The starting design is a nanobody of 114 residues, set against a CARDB domain-containing protein from Pseudomonadota. All three of its CDR loops rest on a surface made mostly of beta strands.

Target sequence: MASGTLGQADLAATTNTAVYTVPAGKVASFNVNVLNRTTSNVTVRMAISATSSPTNSEFLEYEATVPANGVMERTGLVASAGKNLVIYASSTGVSVNVFGFEE

Starting nanobody: QVQLVESGGGLVQAEGSLRLSCLVSGDGFKYFYIGWYRQAPGKQREFVARILAGDHTKYADSVRGRFTISKDNSKKTLYLQMGSLQPEDTAVYYCRLLGFGDYWGQGTQVTVSS

Folding the sequences together gives this model.
Amino acid sequence: MASGTLGQADLAATTNTAVYTVPAGKVASFNVNVLNRTTSNVTVRMAISATSSPTNSEFLEYEATVPANGVMERTGLVASAGKNLVIYASSTGVSVNVFGFEE
Amino acid sequence: QVQLVESGGGLVQAEGSLRLSCLVSGDGFKYFYIGWYRQAPGKQREFVARILAGDHTKYADSVRGRFTISKDNSKKTLYLQMGSLQPEDTAVYYCRLLGFGDYWGQGTQVTVSS
């Protein structure tokens, strides 16, 4: 049973980052923690997508505000093989951690 | 901070039933995996049953058809309905939650007499 940290990133600004990709032959169940380490509000986008360039239907969050020094959590997510957890932040200073289980 | 507290264990005759509960306190009913494990005296802790995100369940072969795992989100409680209990089901039963950490309860003793 593979569980633990599945992905981590310190995001670049205004850039799609595939923080975690589900391995071939696996299904992942996971939680995502997004931390704004800055003293200003940041907006984020979150998607589960076949590529690092999500289409509109693939977004879970679009321009959601993460307050200064605040956290956004999404829990109980499921993704199939080859899918990417793609995160985008409006500025630098955003950490992403993915905790989960692959089977 | 997440705490898990099991209850409902006890002494029961073979072929009897018990229902275990695991109350999750704090901000910890945010899971991708929640389930039950057990440890018999002198043995390694073993998997019993679990629920994943998306409500998919799995059971160990030794309990399939006799045990049912369920949850109540509003009460932040995980359940294990144990039926057709046998002496080999005697163990300490532990609740486990995987969310933003890996959390275990203190365990509840189940003893099945022949």

Numbering is sequential along each chain and follows no antibody scheme. Structures and the effects of mutations are all inferred from computation, and none is measured.

In CDR1, the binder's Lys30 forms a salt bridge with target Glu73 and leans on Thr75, Phe32 covers target residues 29 to 31 and 99 to 101, and Tyr33 meets target Met1 and Phe101. In CDR2, Arg50 pairs with target Glu103, Leu52 lies against target Phe101 and Glu103, and Ala53 touches target Gly76. In CDR3, Phe100 sits on target Asn31, Val32, Asn33, Glu73, Thr75 and Phe99. Each step mutates the binder and is compared with the template, the best design so far.

Step 1 changes leucine 98 to isoleucine in CDR3, which our calculations indicate disfavors complex formation. Leu98 only grazes target Ser3, whereas Ile98 rests against target Met1. Isoleucine branches closer to the backbone, and that shape may fit this loop less well, though the contacts give no clear reason. Leu98 stays.

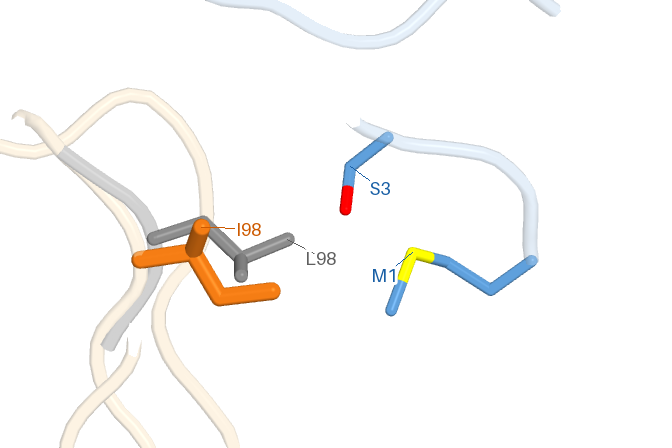
Leucine 98 to isoleucine near target Met1 and Ser3, with the old side chain gray, the new one orange and target residues blue. These views use one predicted model apiece and draw its polar contacts as dashes; the text follows the consensus of the predictions, so the two can differ.

Step 2 combines phenylalanine 32 to leucine with glycine 99 to serine, and the pair badly hurts predicted binding. The variant cannot be placed reliably on the target. Leucine shrinks a broad CDR1 contact, while serine adds bulk where Gly99 brushes target Asn31 and Phe99. Either could be responsible, and neither is kept.

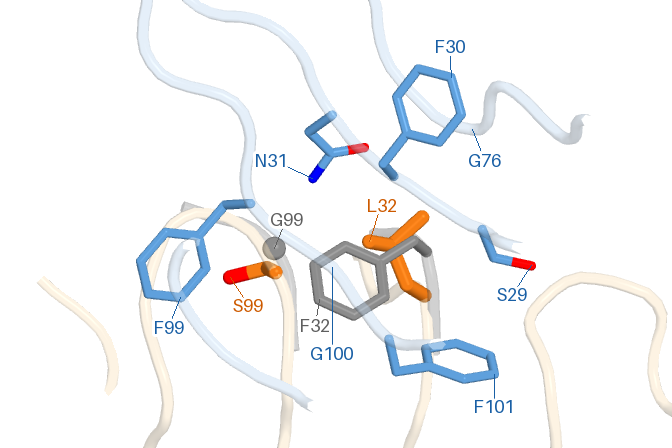
Phenylalanine 32 to leucine and glycine 99 to serine, with target residues including Asn31, Phe99 and Phe101.

Step 3 takes lysine 30 to asparagine, and its effect on modelled binding is to reduce it. Asn30 still touches target Thr75 and gains a backbone hydrogen bond to target Asn31, but a short, neutral amide cannot form the salt bridge to target Glu73. That loss probably outweighs the gain, and the template keeps its lysine.

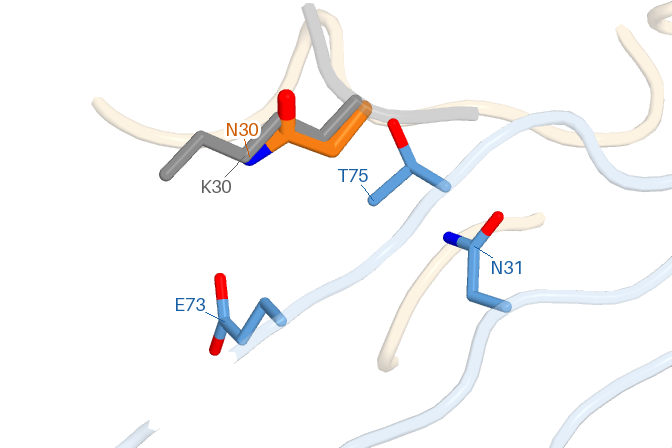
Lysine 30 to asparagine, with target Asn31, Glu73 and Thr75.

Step 4 pairs leucine 52 to isoleucine with glycine 99 to tyrosine, and the predicted interaction suffers greatly. No dependable complex emerges. A large ring in place of glycine could crowd target Asn31 and Phe99, although altered packing on target Phe101 and Glu103 at binder position 52 may also matter. Both are dropped.

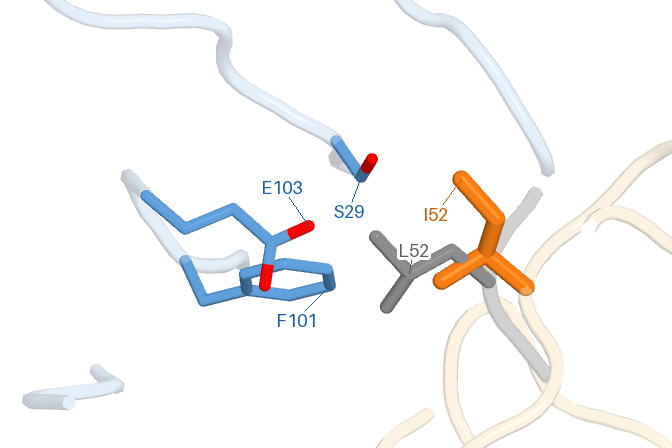
Leucine 52 to isoleucine, with target Ser29, Phe101 and Glu103.

Step 5 makes lysine 30 to arginine and phenylalanine 100 to leucine, which are calculated to strongly disfavor the complex. The binder's position becomes uncertain. Arginine preserves the charge that faces target Glu73, so the likelier cause is the loss of the flat ring spanning target Asn31 to Asn33 and Phe99. The template is unchanged.

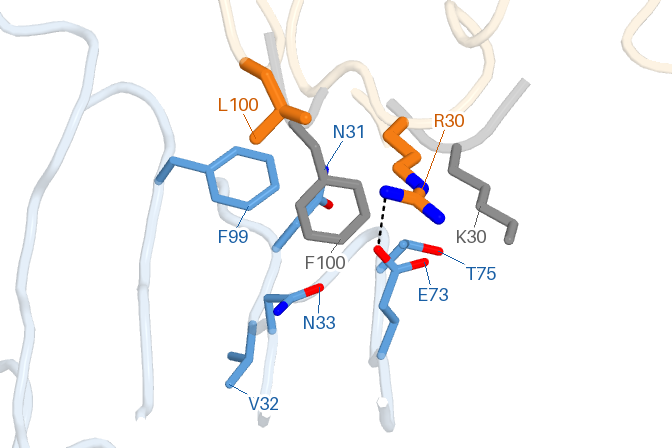
Phenylalanine 100 to leucine and lysine 30 to arginine, with target residues including Asn31, Glu73 and Phe99.

Step 6 tests phenylalanine 32 to leucine with phenylalanine 100 to tryptophan, and this helps predicted binding. Trp100 covers the same target residues as Phe100 with a larger ring, while Leu32 keeps a smaller footprint on target Phe30, Asn31 and Phe101. In CDR3, Arg96 gains a hydrogen bond to target Ser3, and Leu98 settles on target Ser3 and Phe101. Lys30 and Ala53 lose their contacts, so the Glu73 salt bridge appears dispensable here. The larger and smaller side chains may complement each other, but neither can be credited alone. This variant becomes the template.

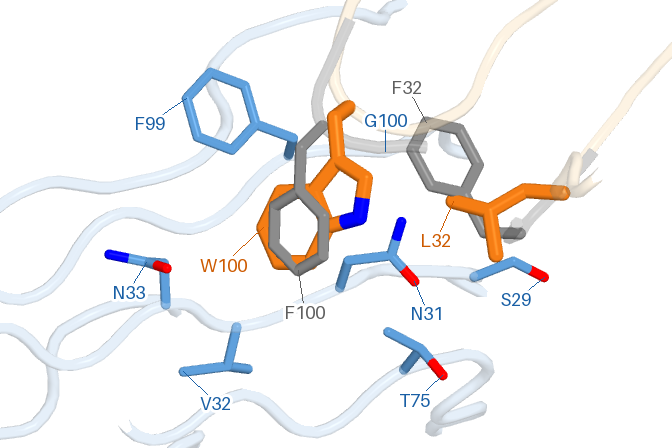
Phenylalanine 100 to tryptophan and phenylalanine 32 to leucine, with target residues including Asn31, Asn33 and Phe99.

Step 7 introduces tyrosine 33 to phenylalanine and arginine 50 to glutamine, sharply reducing modelled binding. The variant finds no settled position. The ring against target Met1 and Phe101 loses only its hydroxyl, whereas glutamine removes the charge that pairs with target Glu103, making it the stronger suspect. Neither is retained.

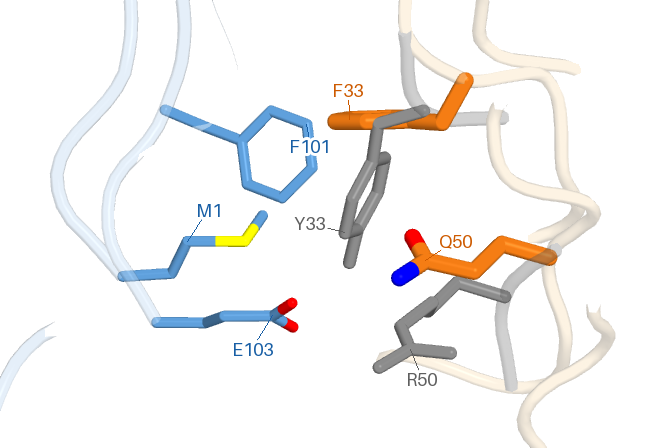
Tyrosine 33 to phenylalanine and arginine 50 to glutamine, with target Met1, Phe101 and Glu103.

Step 8 joins tyrosine 33 to phenylalanine with arginine 50 to tyrosine, and the computed interaction suffers heavily. Placement is again unreliable. Tyrosine can donate a hydrogen bond but offers target Glu103 no positive charge. Since both steps also alter Tyr33, the importance of the salt bridge remains an inference. The template stands.

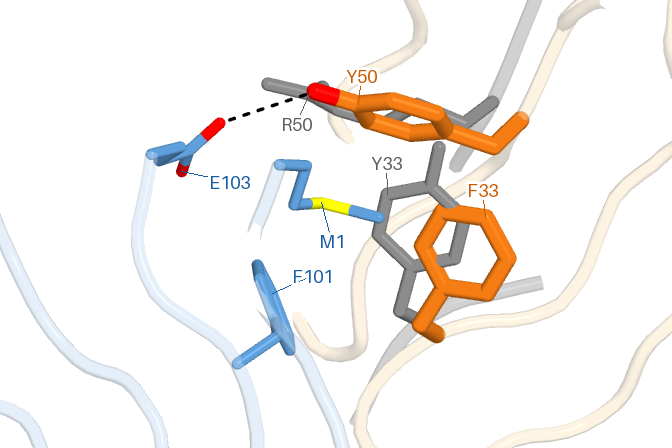
Tyrosine 33 to phenylalanine and arginine 50 to tyrosine, with target Met1, Phe101 and Glu103.

Step 9 changes threonine 57 to isoleucine in CDR2, which our calculations find about neutral toward complex formation. Neither residue makes lasting contact with the target, so the extra hydrophobic surface has nothing there to bury itself against. Thr57 stays.

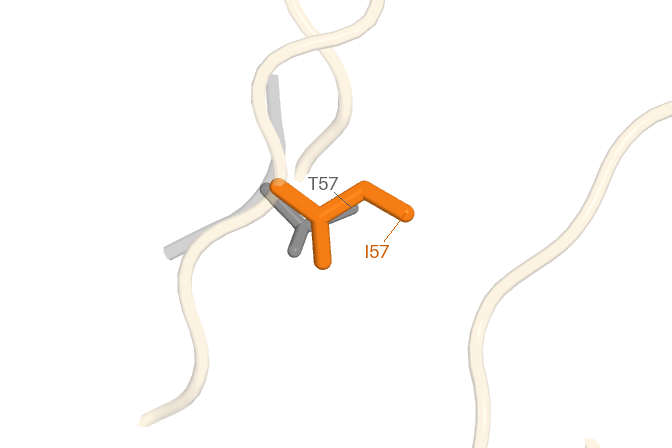
Threonine 57 to isoleucine, with no target residue near enough to be drawn.

Step 10 tries leucine 32 to phenylalanine with tryptophan 100 to tyrosine, which hurts predicted binding. Phe32 regains a broad footprint and makes a backbone hydrogen bond to target Ser29, and the Lys30 salt bridge returns. Tyr100, however, trades the wide packing of tryptophan for a hydrogen bond to target Glu73, and Arg96 lets go of target Ser3. The new polar contacts seem not to repay these losses, and the variant is set aside.

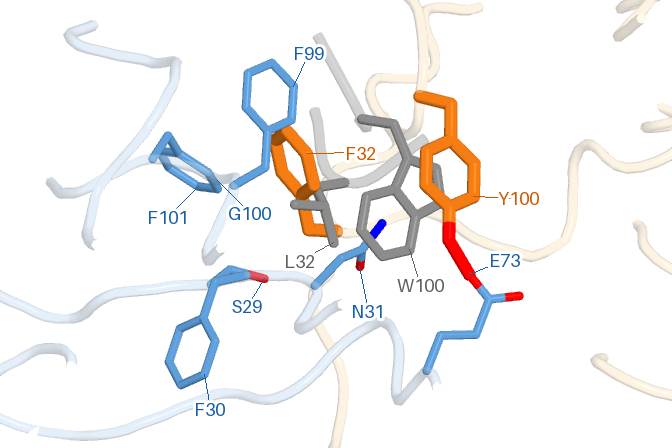
Leucine 32 to phenylalanine and tryptophan 100 to tyrosine, with target residues including Ser29, Glu73 and Phe99.

Step 11 combines aspartate 55 to glycine with leucine 98 to isoleucine, and modelled binding improves. Ile98 lies on target Gly100 and Phe101, where Leu98 lay on target Ser3 and Phe101. Position 55 has no stable contact before or after, though glycine removes a charge and may relax CDR2. Isoleucine fared worse in step 1, so either its surroundings now suit it or Gly55 supplies the gain. Both enter the template.

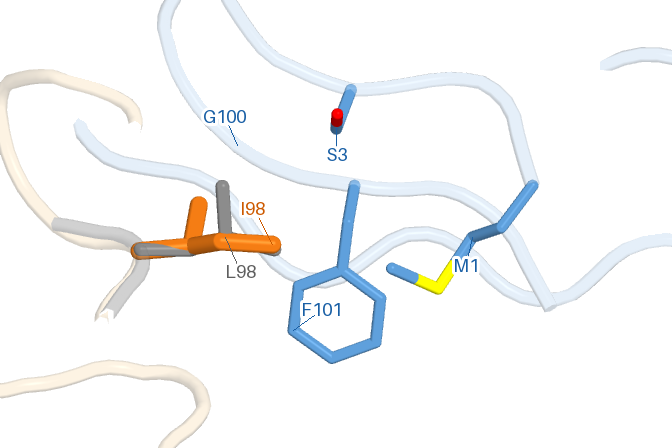
Leucine 98 to isoleucine, with target Met1, Ser3, Gly100 and Phe101.

Step 12 makes glycine 99 to serine alone, and the predicted interaction benefits. The backbone hydrogen bond to target Asn31 is present with either residue, but the neighbors shift. Leu32 leaves target Phe101 and gains Ser29 and Gly76, Arg96 moves from target Ser3 to the backbone of Met1, and Ile98 leaves target Gly100. Serine is less flexible than glycine and may steady CDR3. It belonged to the unfavorable pair in step 2, so its value appears to depend on context. Ser99 joins the template.

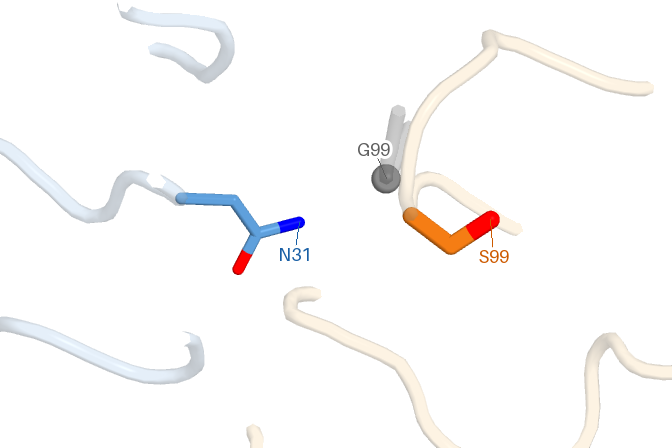
Glycine 99 to serine, with target Asn31.

Step 13 pairs threonine 57 to isoleucine with tryptophan 100 to leucine, which by our calculations strongly disfavors the complex. No trustworthy arrangement is found. Ile57 was neutral earlier, which points to Leu100, probably too small to cover the patch running from target Asn31 to Glu73 and Phe99. This agrees with step 5, and both mutations are discarded.

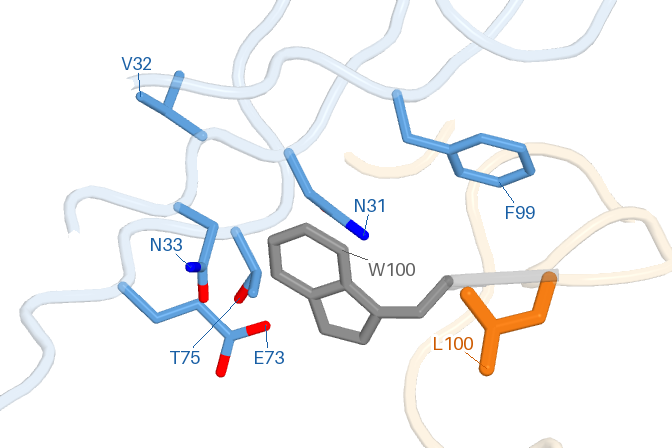
Tryptophan 100 to leucine, with target residues including Asn31, Asn33, Glu73 and Phe99.

Step 14 evaluates arginine 96 to tyrosine with serine 99 to alanine, and they greatly hurt predicted binding. The hydrogen bonds to the target Met1 backbone and to target Asn31 both survive, and Leu32 regains target Phe101, but the binder's Asp102 no longer rests on target Ser3. These small shifts hardly explain so large a fall. The template holds.

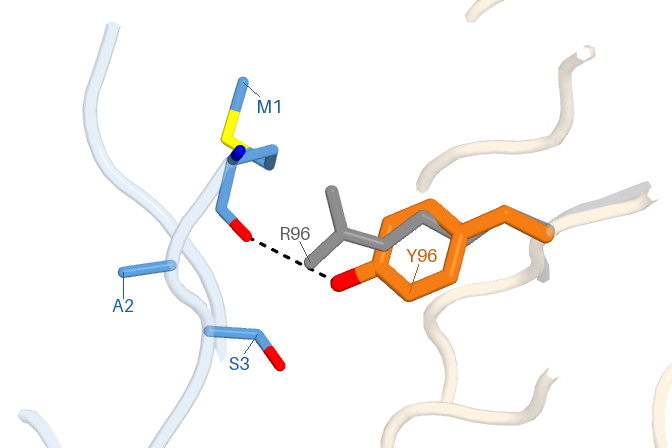
Arginine 96 to tyrosine, with target Met1, Ala2 and Ser3.

Step 15 applies leucine 32 to phenylalanine and tryptophan 100 to phenylalanine, which steeply reduce modelled binding. Although this restores the starting pair of rings, the variant has no reliable placement. Ser99 also accompanied Phe100 in step 2, so the serine may work only beside tryptophan, though the mutation at 32 clouds the comparison. Leu32 and Trp100 remain.

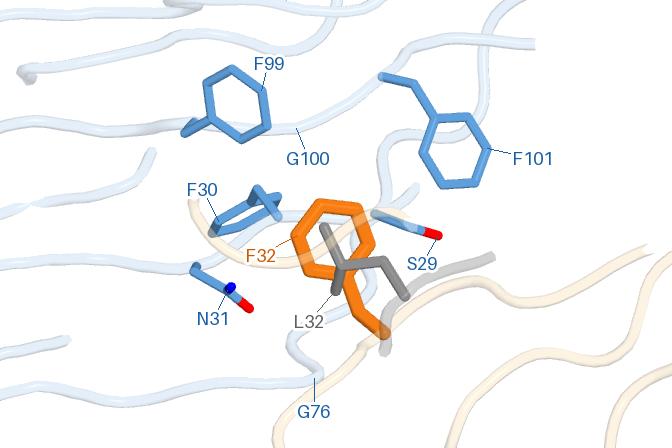
Leucine 32 to phenylalanine, with target residues including Ser29, Asn31, Gly76 and Phe101.

Step 16 combines leucine 32 to alanine with isoleucine 98 to leucine, and the computed interaction suffers severely. The complex is too uncertain for its contacts to be read. Alanine would give up much of the packing on target Ser29, Phe30, Asn31 and Gly76, while leucine reshapes the contact with target Ser3 and Phe101. Neither is carried forward.

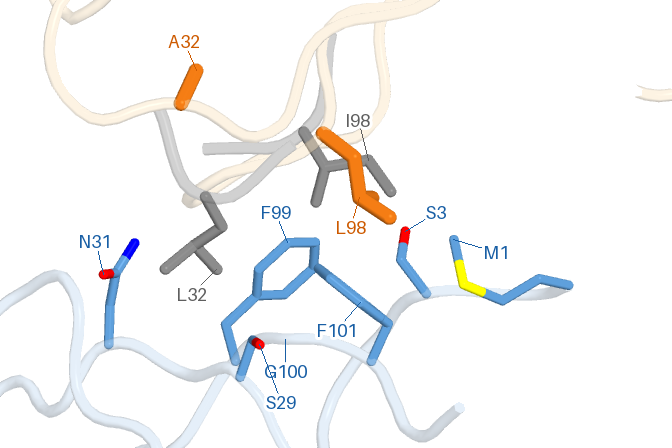
Leucine 32 to alanine and isoleucine 98 to leucine, overlaid on the template's pose, with target residues including Ser3, Ser29, Asn31 and Phe101.

Step 17 makes arginine 96 to tyrosine alone, which is calculated to strongly disfavor complex formation. Tyr96 keeps the hydrogen bond to the target Met1 backbone and even packs against that residue, yet Asp102 again loses target Ser3. This mutation is enough to account for step 14. Arginine's charge or flexible reach may help organize this edge of the interface, and Arg96 stays.

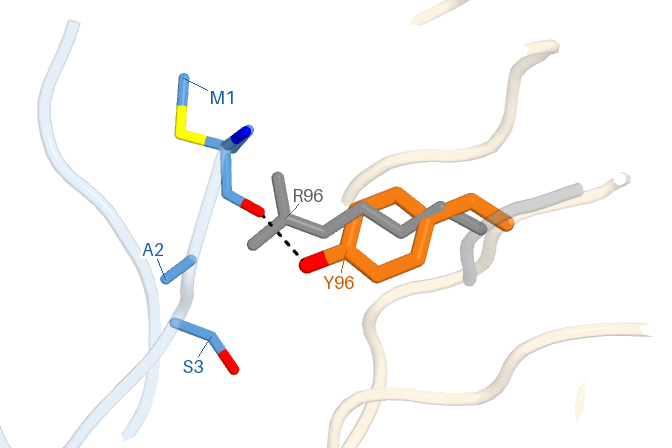
Arginine 96 to tyrosine as a single mutation, with target Met1, Ala2 and Ser3.

Step 18 tests tyrosine 33 to arginine with isoleucine 98 to leucine, which badly hurts predicted binding. The binder cannot be positioned with confidence. Arginine puts a charge where a ring lay against the nonpolar target Met1 and Phe101, a plausible mismatch. Leu98 is shared with step 16, however, and could contribute to both results. The template is kept.

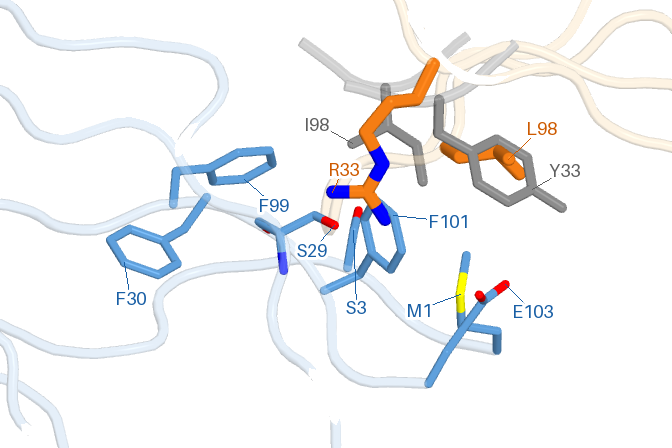
Tyrosine 33 to arginine and isoleucine 98 to leucine, overlaid on the template's pose, with target residues including Met1, Ser3 and Phe101.

Step 19 changes arginine 96 to histidine, and modelled binding falls sharply. The shorter, mostly neutral His96 makes no persistent target contact. Leu32 regains target Phe101, while Asp102 slips off target Ser3, as it does with tyrosine. Both replacements suggest that a long, positive side chain supports this part of the interface. Arg96 is retained.

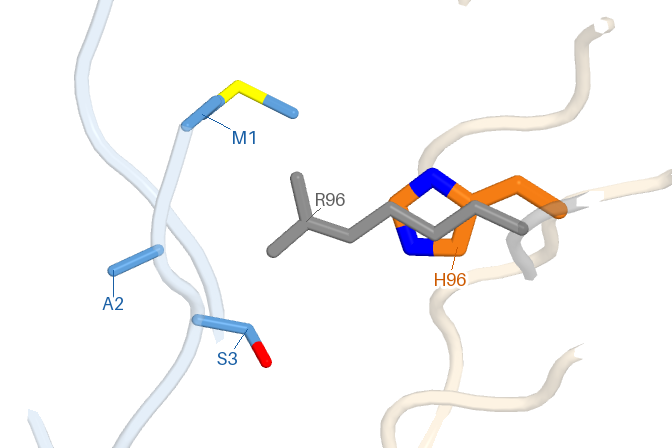
Arginine 96 to histidine, with target Met1, Ala2 and Ser3.

The best design overall is the template from step 12, carrying Leu32, Gly55, Ile98, Ser99 and Trp100. It is predicted to bind far better than the start, with a confidently modelled interface.

Final nanobody: QVQLVESGGGLVQAEGSLRLSCLVSGDGFKYLYIGWYRQAPGKQREFVARILAGGHTKYADSVRGRFTISKDNSKKTLYLQMGSLQPEDTAVYYCRLISWGDYWGQGTQVTVSS

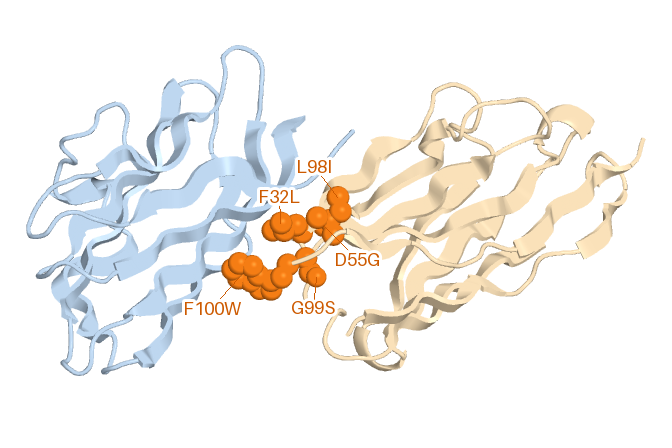
The final complex, with the target pale blue, the binder pale orange and the side chains that differ from the start as orange spheres.

For this target, the predictions favor a large aromatic residue at binder position 100, with tryptophan spread over target Asn31, Val32, Asn33, Glu73, Thr75 and Phe99. Alongside it they favor a medium hydrophobic residue, leucine, at 32, and a small serine at 99, whose backbone bonds to target Asn31. Target Phe101 gathers nonpolar packing from Tyr33, Leu52 and Ile98. Two arginines complete the site, Arg50 pairing with target Glu103 and Arg96 reaching the target Met1 backbone, while the binder's Asp102 hydrogen-bonds to target Ser3.

The predictions argue most directly against tyrosine or histidine at 96. From paired mutations, they also caution against shrinking position 100, removing the charge at 50, replacing Tyr33, or placing alanine at 32 or a bulky ring at 99. Positions 32, 98, 99 and 100 are best judged together, since a mutation disfavored in one template can belong to a favored design in another.